The target was a bacterial sulfurtransferase with this sequence: MHTHPAVDKEGYLRELADWNEEVAEYLAQQENIKLNASHWEVINLLRNFYRRHQASPATRALINLVKRELGTKKGRSVYLMKLFRGSPAKTANKIAGLPKPDNCI

The starting binder was an antibody Fv with these variable domains: VH: QVQLQESGPGLVKPSETLSLTCTVSGFSISKHNWHWVRQAPGKGLEWLGVIFSNGKTNYNTPFTSRLTISVDTSKNQFSLKLSSVTAADTAVYYCARLPSLDDTHWGQGTLVTVSS VL: EIVLTQSPDFQSVTPKEKVTITCRASQSVLKMFHWYQQKPDQSPKLLIKHATTLESGIPSRFSGSGSGTDFTLTINSLEAEDAATYYCQQDLSLPFTFGQGTKLEIK

The predicted pose of the binder on its target:
């Protein structure tokens, strides 16, 4: 990518409409993450969640969403930390081009 | 403990605006997404639209030009306005909190008849 | 728009028998899929959420199965009080949509 997407000081995308798969890979690279199929299935669930709720899921909501849709083995904080590092809800929502999760979810 | 109650006129003249209010008790309205669903007599359920906690709305395609959903947080209420009604808009109207991460709740429904 | 097609539209059933109602989605809805019961002059009542999860307070004779496009509601041993119209609903994609309904009556 020859141009960087506009991000805030924490690395969240400033314009949600700018997101695409190339932007996602750039955002993941900033977190030292190489995206694979396991990352993408979570990213796609997050983006669908945002379309349906207009909210970014925080840790418990993310775990429950993944557990329900991808199974109990993947719906664990240890699994998500392996994919998205120590702050999986923040990192996953950031890579998905979604706003920073807040206390409501 | 959570209750939703629809209110508004039961009779509306053709071409006028149908206006309903849903009063929510037991929950703060500003933290959730709120839906309107209707059911014509003897027919199935039809989703009309949603107002999200961030104030955005989404309306079912046939209603995009006629439907407005709004929130009044000070009264813990959300409202539906459907303009230019015809007899085809005669239905029981439900306000609802639909399944997601949270519990589901439906109002008891209110019949609105569109007639001269 | 995702179309949900229920089968059958109507079924007359004998108490204590097993009843199966199906719902087919025009495209995958994952498990973002729910079943409701509606009795005459009442609002819809959630039975099964997320395809398979029994809602609190719903009798265990009700169960849901399926994922993606093909979903089934099962009533294991029909009770007289189960006479109602049943609706499926998807919330994967806006606009949210309902099936056309399945009316169950007691013989």
């Amino acid at each position: 990518m020859h141009t960087h997407p506009a991000v805030d000081k924490e690395g969240y995308l400033r314009e949600l409409a700018d997101w695409n798969e190339e932007v996602a890979e750039y955002l993941a690279q900033q977190e030292n993450i190489k995206l694979n199929a396991s990352h993408w299935e979570v990213i796609n669930l997050l983006r669908n969640f945002y379309r349906r709720h207009q909210a970014s899921p925080a840790t418990r909501a993310l775990i429950n969403l993944v557990k329900r849709e991808l199974g109990t083995k993947k719906g664990r904080s240890v699994y998500l930390m392996k994919l998205f590092r120590g702050s999986p809800a923040k990192t996953a929502n950031k890579i998905a081009g979604l706003p920073k999760p807040d206390n409501c979810i | 403990q959570v209750q939703l109650q629809e209110s508004g006129p039961g009779l509306v003249k053709p071409s006028e605006t149908l206006s309903l209010t849903c009063t929510v008790s037991g929950f703060s309205i500003s933290k959730h997404n709120w839906h309107w669903v209707r059911q014509a007599p003897g027919k199935g359920l039809e989703w009309l639209g949603v107002i999200f906690s961030n104030g955005k709305t989404n309306y079912n395609t046939p209603f995009t030009s006629r439907l407005t959903i709004s929130v009044d947080t000070s009264k813990n209420q959300f409202s539906l306005k459907l303009s230019s009604v015809t007899a085809a808009d005669t239905a029981v109207y439900y306000c609802a909190r639909l399944p997601s991460l949270d519990d589901t709740h439906w109002g008891q429904g209110t019949l609105v008849t569109v007639s001269s | 728009e995702i179309v949900l097609t229920q089968s059958p539209d109507f079924q007359s059933v004998t108490p204590k028998e097993k009843v199966t109602i199906t719902c087919r989605a025009s495209q995958s809805v994952l498990k973002m899929f729910h079943w409701y019961q509606q009795k005459p002059d009442q609002s819809p009542k959630l039975l099964i959420k997320h395809a398979t999860t029994l809602e609190s307070g719903i009798p265990s004779r009700f169960s849901g199965s399926g994922s993606g496009t093909d979903f089934t509601l099962t009533i294991n041993s029909l009770e007289a009080e189960d006479a109602a119209t049943y609706y499926c609903q998807q919330d994967l994609s806006l606009p949210f949509t309902f099936g056309q309904g399945t009316k169950l009556e007691i013989k």

The site centred on two helical stretches of the target, Leu45 to His53 and Ala61 to Glu69, and the loop residues beside them. Antibody residues are marked HC (heavy chain) or LC (light chain) and numbered sequentially along each chain. All structures and binding effects were computed, and none was measured.

In the starting complex, HC Phe52 lay against target Arg52, His53 and Gln54, while HC Asn54, Leu101 and Lys31 met target Gln54, Phe49 and Cys104, respectively. LC Leu30, Lys31 and Met32 gathered around target Glu69, with the methionine also reaching target Arg52. LC His50 rested on target Arg68, and LC Leu92 made a backbone hydrogen bond with target Asn48. Each variant was made from, and compared with, the best design at that point, called the parent.

The first variant carried LC L92F in CDR-L3, where the leucine's contact had been that backbone bond with target Asn48. Following the mutation, predicted binding was greatly enhanced, and the variant became the parent. The phenylalanine kept the bond and also lay against Asn48, suggesting that a flat ring covered this residue better than a branched chain did. Elsewhere, target His53 gained a hydrogen bond from HC Ser100 and contact with HC Leu101.

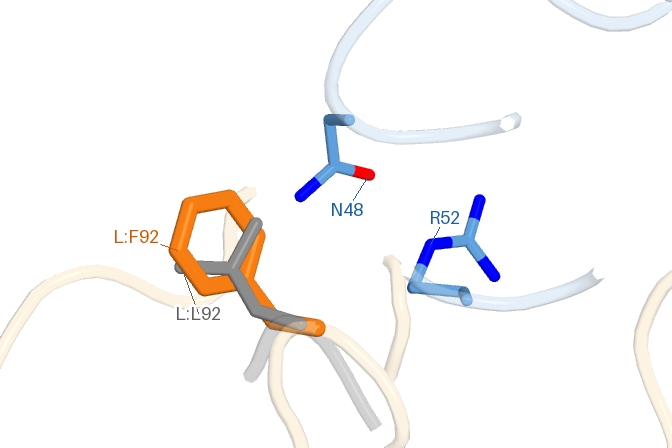
LC L92F near target Asn48 and Arg52, with the old side chain gray, the new one orange and target residues blue. Only one of the repeated predictions is pictured each time, with dashes for its possible hydrogen bonds; the text goes by what most predictions agree on, which may be fewer bonds.

LC F92Q exchanged the ring lying on target Asn48 for a flexible amide. The modelled interface was much less stable, and the parent was kept. Glutamine only grazed target Asn48 and Arg52, the backbone bond disappeared, and HC Ser100 and Leu101 lost their hold on target His53. New polar contacts elsewhere, including a salt bridge from LC Asp91 to target Arg52, apparently could not compensate.

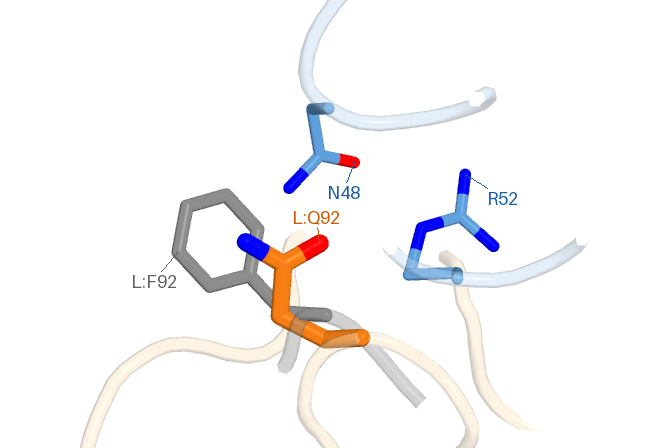
LC F92Q beside target Asn48 and Arg52.

LC M32Y altered the CDR-L1 methionine that sat among target Asn48, Arg52 and Glu69. With it, the antibody was predicted to bind far less readily, so methionine stayed. The complex could not be modelled reliably, leaving no contacts to interpret. One possibility is that a rigid, bulky ring did not fit a space to which methionine could adapt.

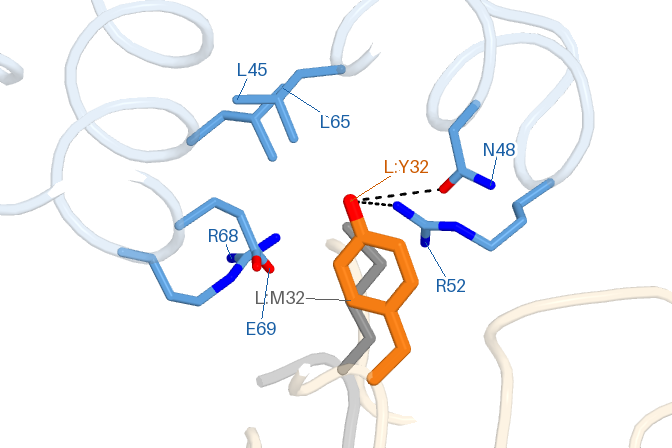
LC M32Y with target Asn48, Arg52, Glu69 and their neighbours.

LC F92T put a small, beta-branched residue in place of the ring on target Asn48. Following this change, computed binding was sharply reduced, and the variant was dropped. No dependable binding arrangement emerged, so loss of the ring's packing was only a tentative explanation.

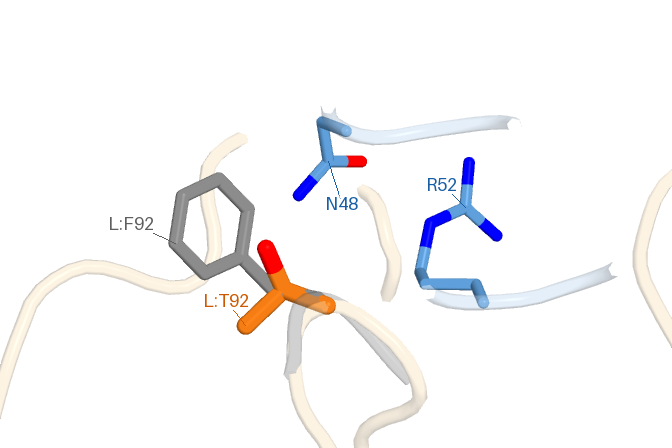
LC F92T with target Asn48 and Arg52.

LC H50Q replaced the CDR-L2 histidine resting on target Arg68. The resulting interface was predicted to be far less stable, and histidine was retained. Glutamine still lay against the arginine and even added a hydrogen bond, so the contacts did not explain the loss. An imidazole ring may have suited the flat guanidinium group better than an amide did.

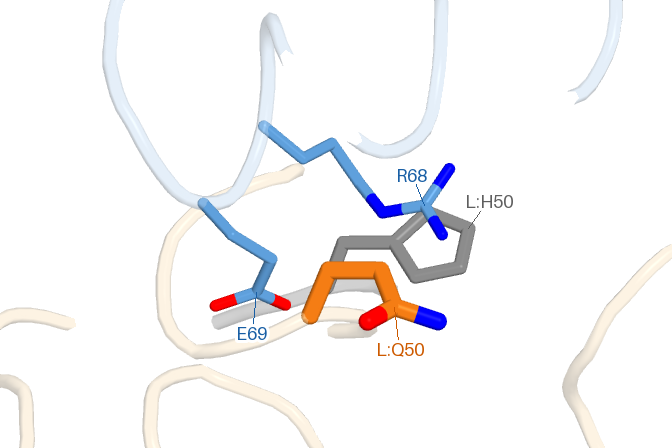
LC H50Q near target Arg68 and Glu69.

LC M32S shortened the side chain that touched target Asn48, Arg52 and Glu69. This variant was expected to bind about as before and was not carried forward. Serine gave up the packing but formed a hydrogen bond with target Arg52, which also gained a salt bridge from LC Asp91. HC Asn54 bonded to target Gln54, and contacts around target His53 shifted. The polar gains plausibly offset the lost packing.

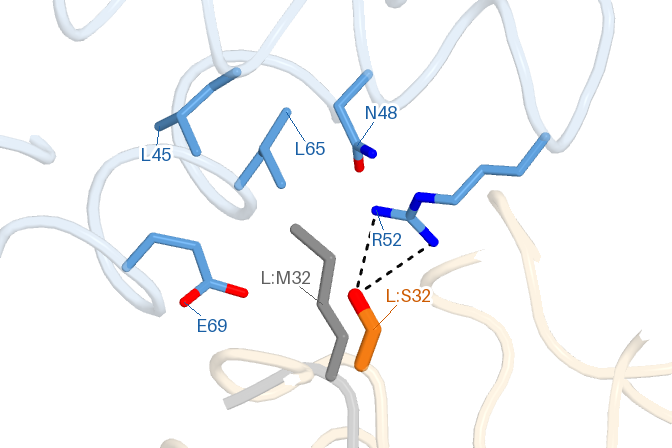
LC M32S among target residues including Asn48, Arg52 and Glu69.

LC F92H exchanged the phenyl ring on target Asn48 for a smaller, polar aromatic ring. Predicted binding afterwards was essentially unaltered, and phenylalanine stayed. Histidine kept the backbone bond, though not the close packing, and HC Asn54 gained a hydrogen bond to target Gln54. Set beside leucine, glutamine and threonine, it suggested that ring shape mattered more here than hydrophobicity.

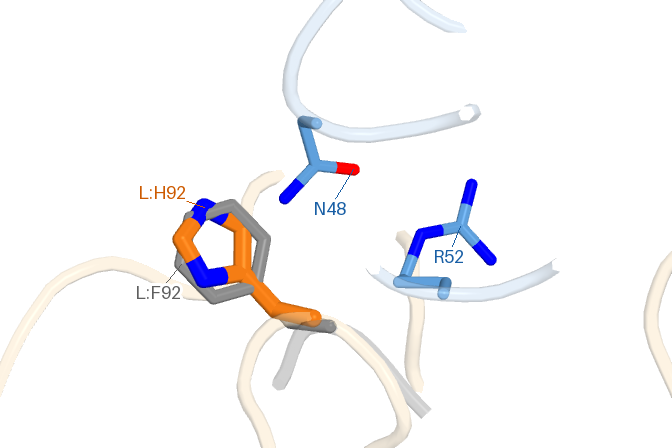
LC F92H next to target Asn48 and Arg52.

HC K56L changed a CDR-H2 lysine that only brushed target Gln54. The modelled interface was about as stable as before, and the parent stood. Leucine made equally little contact, as might be expected at the rim of a site. Elsewhere, HC Ser100 and Leu101 left target His53, the latter reached target Ala61, and LC Asp91 paired with target Arg52, with no evident net effect.

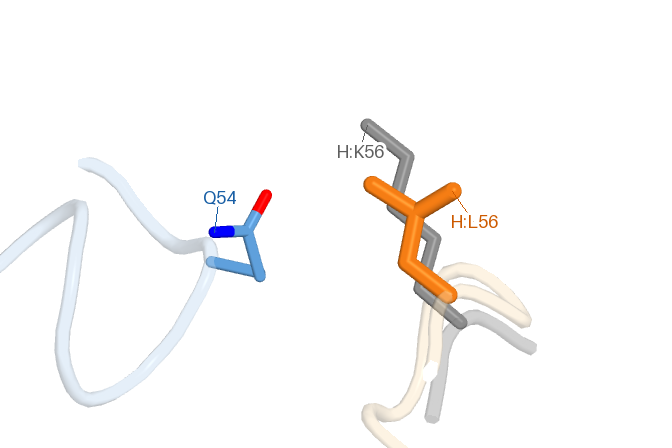
HC K56L beside target Gln54.

HC K56N + LC M32F changed both that rim lysine near target Gln54 and the methionine among target Asn48, Arg52 and Glu69. The double variant was predicted to bind much less readily, and neither mutation was kept. The asparagine formed a hydrogen bond with target Gln54, while the phenylalanine touched target Arg52, Leu65 and Glu69 but not Asn48. The two effects could not be separated, although the earlier tyrosine result made a ring at LC position 32 the likelier problem.

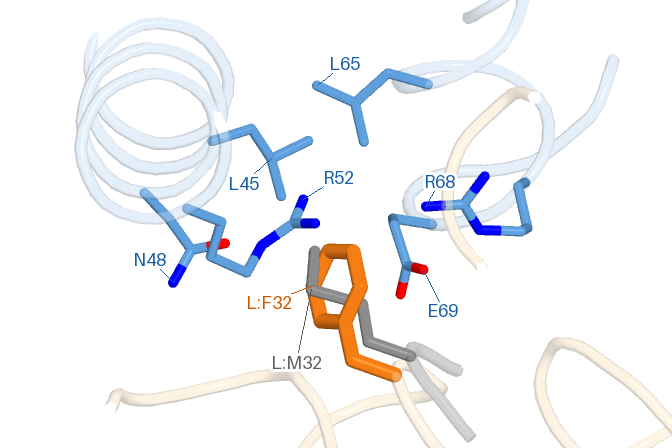
LC M32F with nearby target residues, including Asn48, Arg52, Leu65 and Glu69.

LC T53E placed an acid in CDR-L2, where threonine had made no lasting contact with the target. Following the mutation, predicted binding was enhanced, and this variant became the parent. The glutamate made only glancing contact with target Arg68. Opposite charges attract without close packing, so a better electrostatic match was a plausible reason.

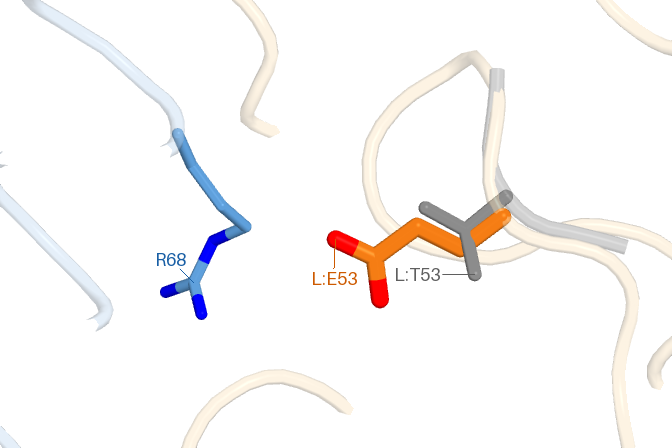
LC T53E near target Arg68.

LC K31R exchanged one basic residue for another in CDR-L1, where lysine made a backbone hydrogen bond with target Glu69. The computed interface was roughly as stable as the parent's, so lysine remained. Arginine preserved the bond and added packing against Glu69, while HC Ser100 lost a hydrogen bond that in this parent went to target Arg52. Keeping both the charge and the backbone bond probably made the exchange tolerable.

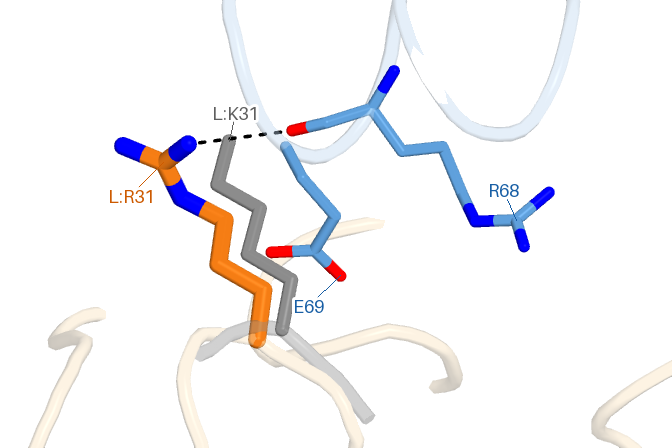
LC K31R with target Arg68 and Glu69.

LC K31P introduced proline at the same backbone contact with target Glu69. The antibody was now expected to bind far less readily, and the mutation was discarded. No trustworthy model of the complex was obtained. Proline lacks an amide hydrogen and restricts the backbone, so it may have removed the bond or distorted the loop.

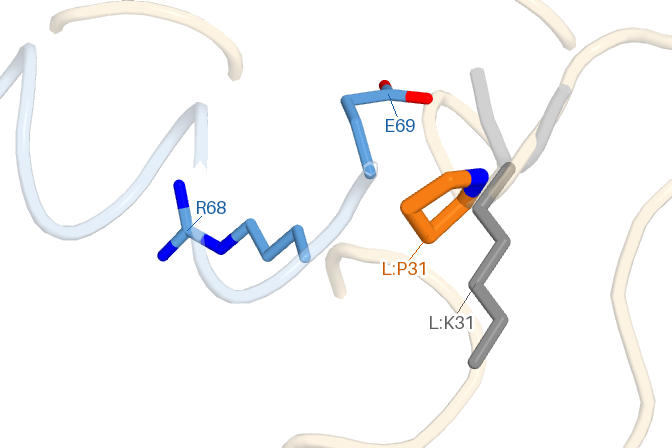
LC K31P beside target Arg68 and Glu69.

LC F92L restored the starting leucine in place of the ring on target Asn48. After the reversion, predicted binding was greatly reduced, and phenylalanine was retained. The backbone bond survived but the packing on Asn48 did not. This mirrored the first variant and suggested that the ring still mattered with LC Glu53 present.

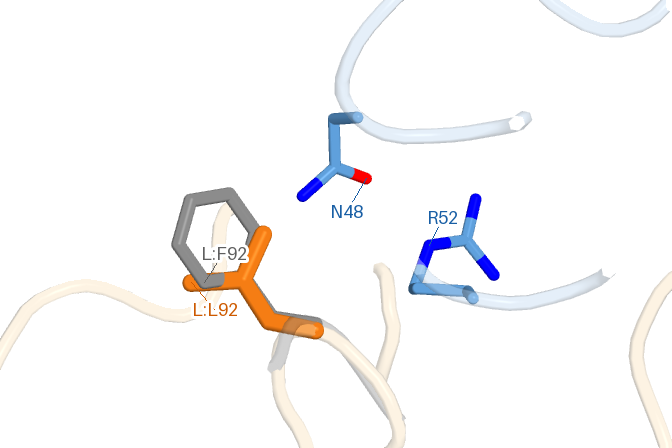
LC F92L near target Asn48 and Arg52.

HC P99I + S100F changed adjacent CDR-H3 residues: a proline with no persistent target contact and a serine hydrogen-bonded to target Arg52. The modelled interface was more stable, and both mutations passed into the new parent. Isoleucine only skimmed target His53, whereas phenylalanine settled against target Phe49, His53, Ala55 and Ile105, and HC Leu101 lost its contact with His53. Covering this largely nonpolar patch plausibly outweighed the lost hydrogen bond. Removing proline could also have reshaped the loop, however, so the gain belonged to the pair.

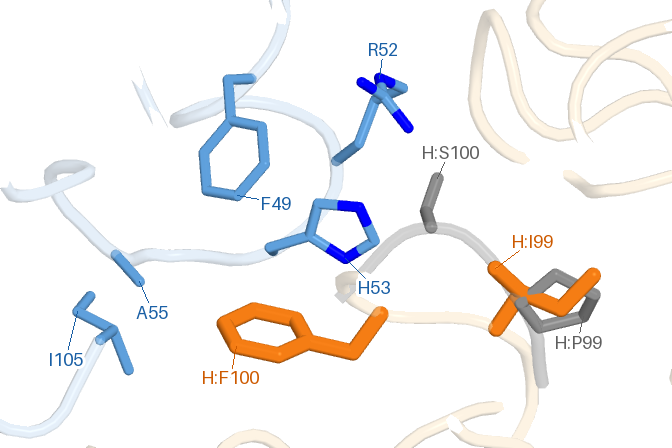
HC P99I + S100F with target Phe49, Arg52, His53, Ala55 and Ile105.

HC F52Y added a hydroxyl to the CDR-H2 ring that lay across target Arg52, His53 and Gln54. The variant was predicted to bind much as before and was not adopted. Tyrosine kept those contacts and bonded to the backbone of target Arg52. Packing was lost between HC Asn54 and target Gln54 and between HC Leu101 and target Phe49, perhaps cancelling the benefit.

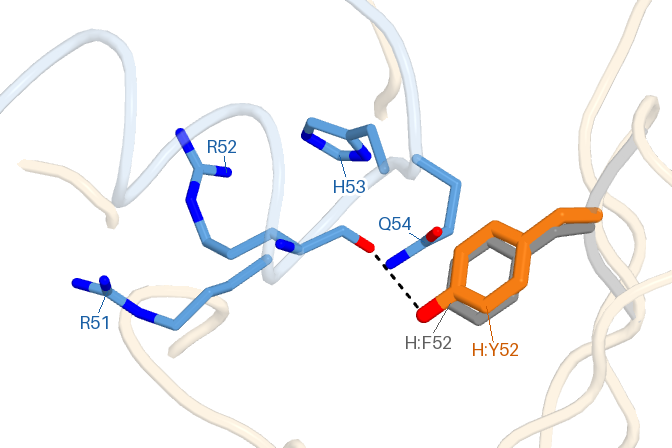
HC F52Y alongside target Arg51, Arg52, His53 and Gln54.

LC E53D shortened the glutamate, which in the current parent formed a salt bridge with target Arg68. Following this mutation, computed binding was about the same, and glutamate stayed. Aspartate scarcely reached the arginine, suggesting that nearby negative charge counted for more than an exact bridge geometry.

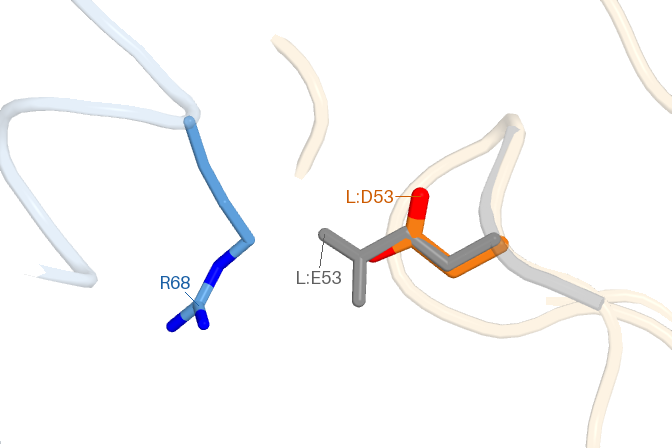
LC E53D next to target Arg68.

HC F52N replaced the ring spanning target Arg52, His53 and Gln54 with a small amide. The interface was predicted to be less stable, and the parent was kept. Asparagine touched only Gln54, which HC Lys56 now also met, and the salt bridge from LC Glu53 to target Arg68 was lost. The short side chain probably could not cover the surface that phenylalanine and tyrosine both did.

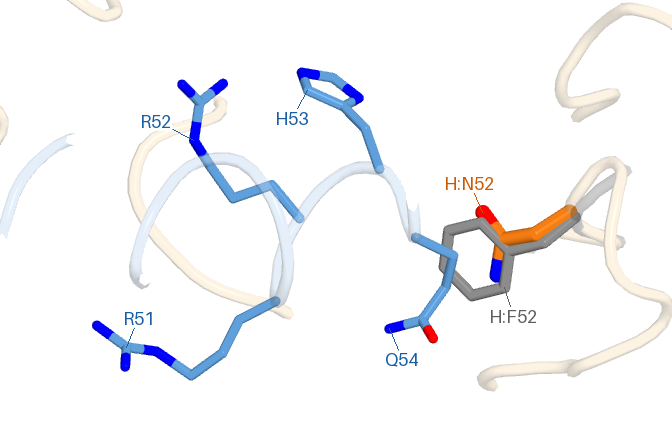
HC F52N with target Arg51, Arg52, His53 and Gln54.

HC K56V + LC K31I replaced two lysines, the first at the edge of target Gln54 and the second making the backbone bond with target Glu69. With both mutations, the antibody was expected to bind far less readily, and neither was kept. Valine remained peripheral, while isoleucine lay against target Arg68 and Glu69 without the backbone bond. LC Leu30, Met32 and Asp91 lost interactions with target Glu69, Asn48 and Arg52, respectively, although HC Leu101 gained contacts with target Leu65 and Arg68. This suggested a shifted light chain, but neither mutation was tested alone.

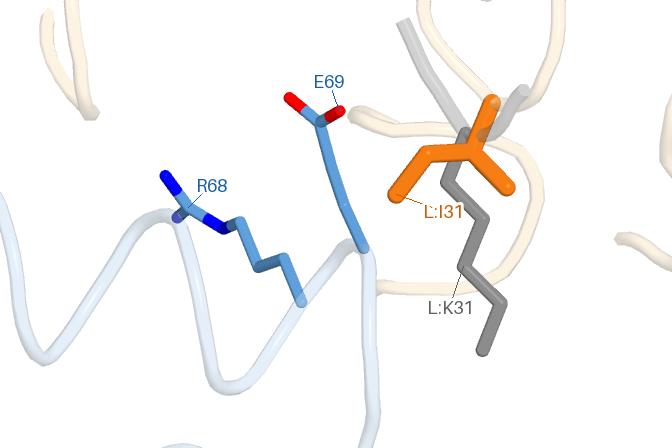
LC K31I near target Arg68 and Glu69.

The best design overall carried LC T53E + L92F and HC P99I + S100F. Its interface was modelled with confidence, and its predicted binding was far better than that of the starting antibody.

Its sequences were: VH: QVQLQESGPGLVKPSETLSLTCTVSGFSISKHNWHWVRQAPGKGLEWLGVIFSNGKTNYNTPFTSRLTISVDTSKNQFSLKLSSVTAADTAVYYCARLIFLDDTHWGQGTLVTVSS VL: EIVLTQSPDFQSVTPKEKVTITCRASQSVLKMFHWYQQKPDQSPKLLIKHATELESGIPSRFSGSGSGTDFTLTINSLEAEDAATYYCQQDFSLPFTFGQGTKLEIK

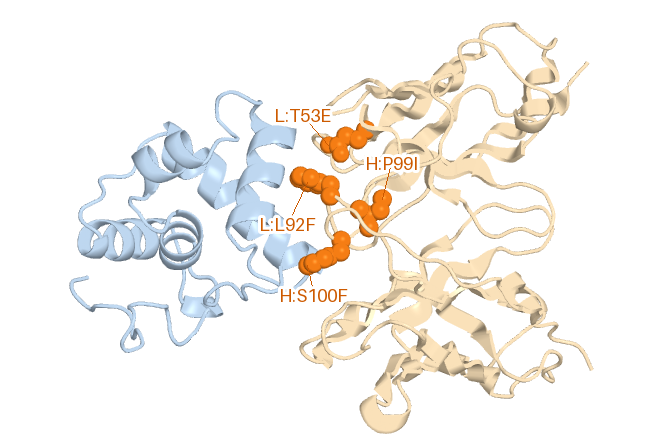
The final complex, with the target pale blue, the antibody pale orange and the side chains changed by LC T53E + L92F and HC P99I + S100F as orange spheres.

Taken together, the predictions favored aromatic rings at three places. Target Asn48 was best matched by phenylalanine or histidine at LC position 92, and target Arg52 to Gln54 by phenylalanine or tyrosine at HC position 52. The patch of target Phe49, His53, Ala55 and Ile105 suited HC Phe100, tested only together with HC Ile99. Around target Arg68 and Glu69, the predictions favored LC His50, either acid at LC position 53, and lysine or arginine at LC position 31 with the backbone bond intact. In the final model, HC Asp102 and LC Asp91 also formed salt bridges with target Arg68 and Arg52, though neither was varied. LC position 32 accepted methionine or serine, and HC position 56 lysine or leucine.

The predictions argued against nonaromatic residues at LC position 92, asparagine at HC position 52, glutamine at LC position 50, proline at LC position 31 and tyrosine at LC position 32. LC Ile31 and Phe32 were suspect too, but appeared only in double variants. An added hydrogen bond was not by itself a sign of better predicted binding, and ring packing and complementary charge appeared to be the more useful guides.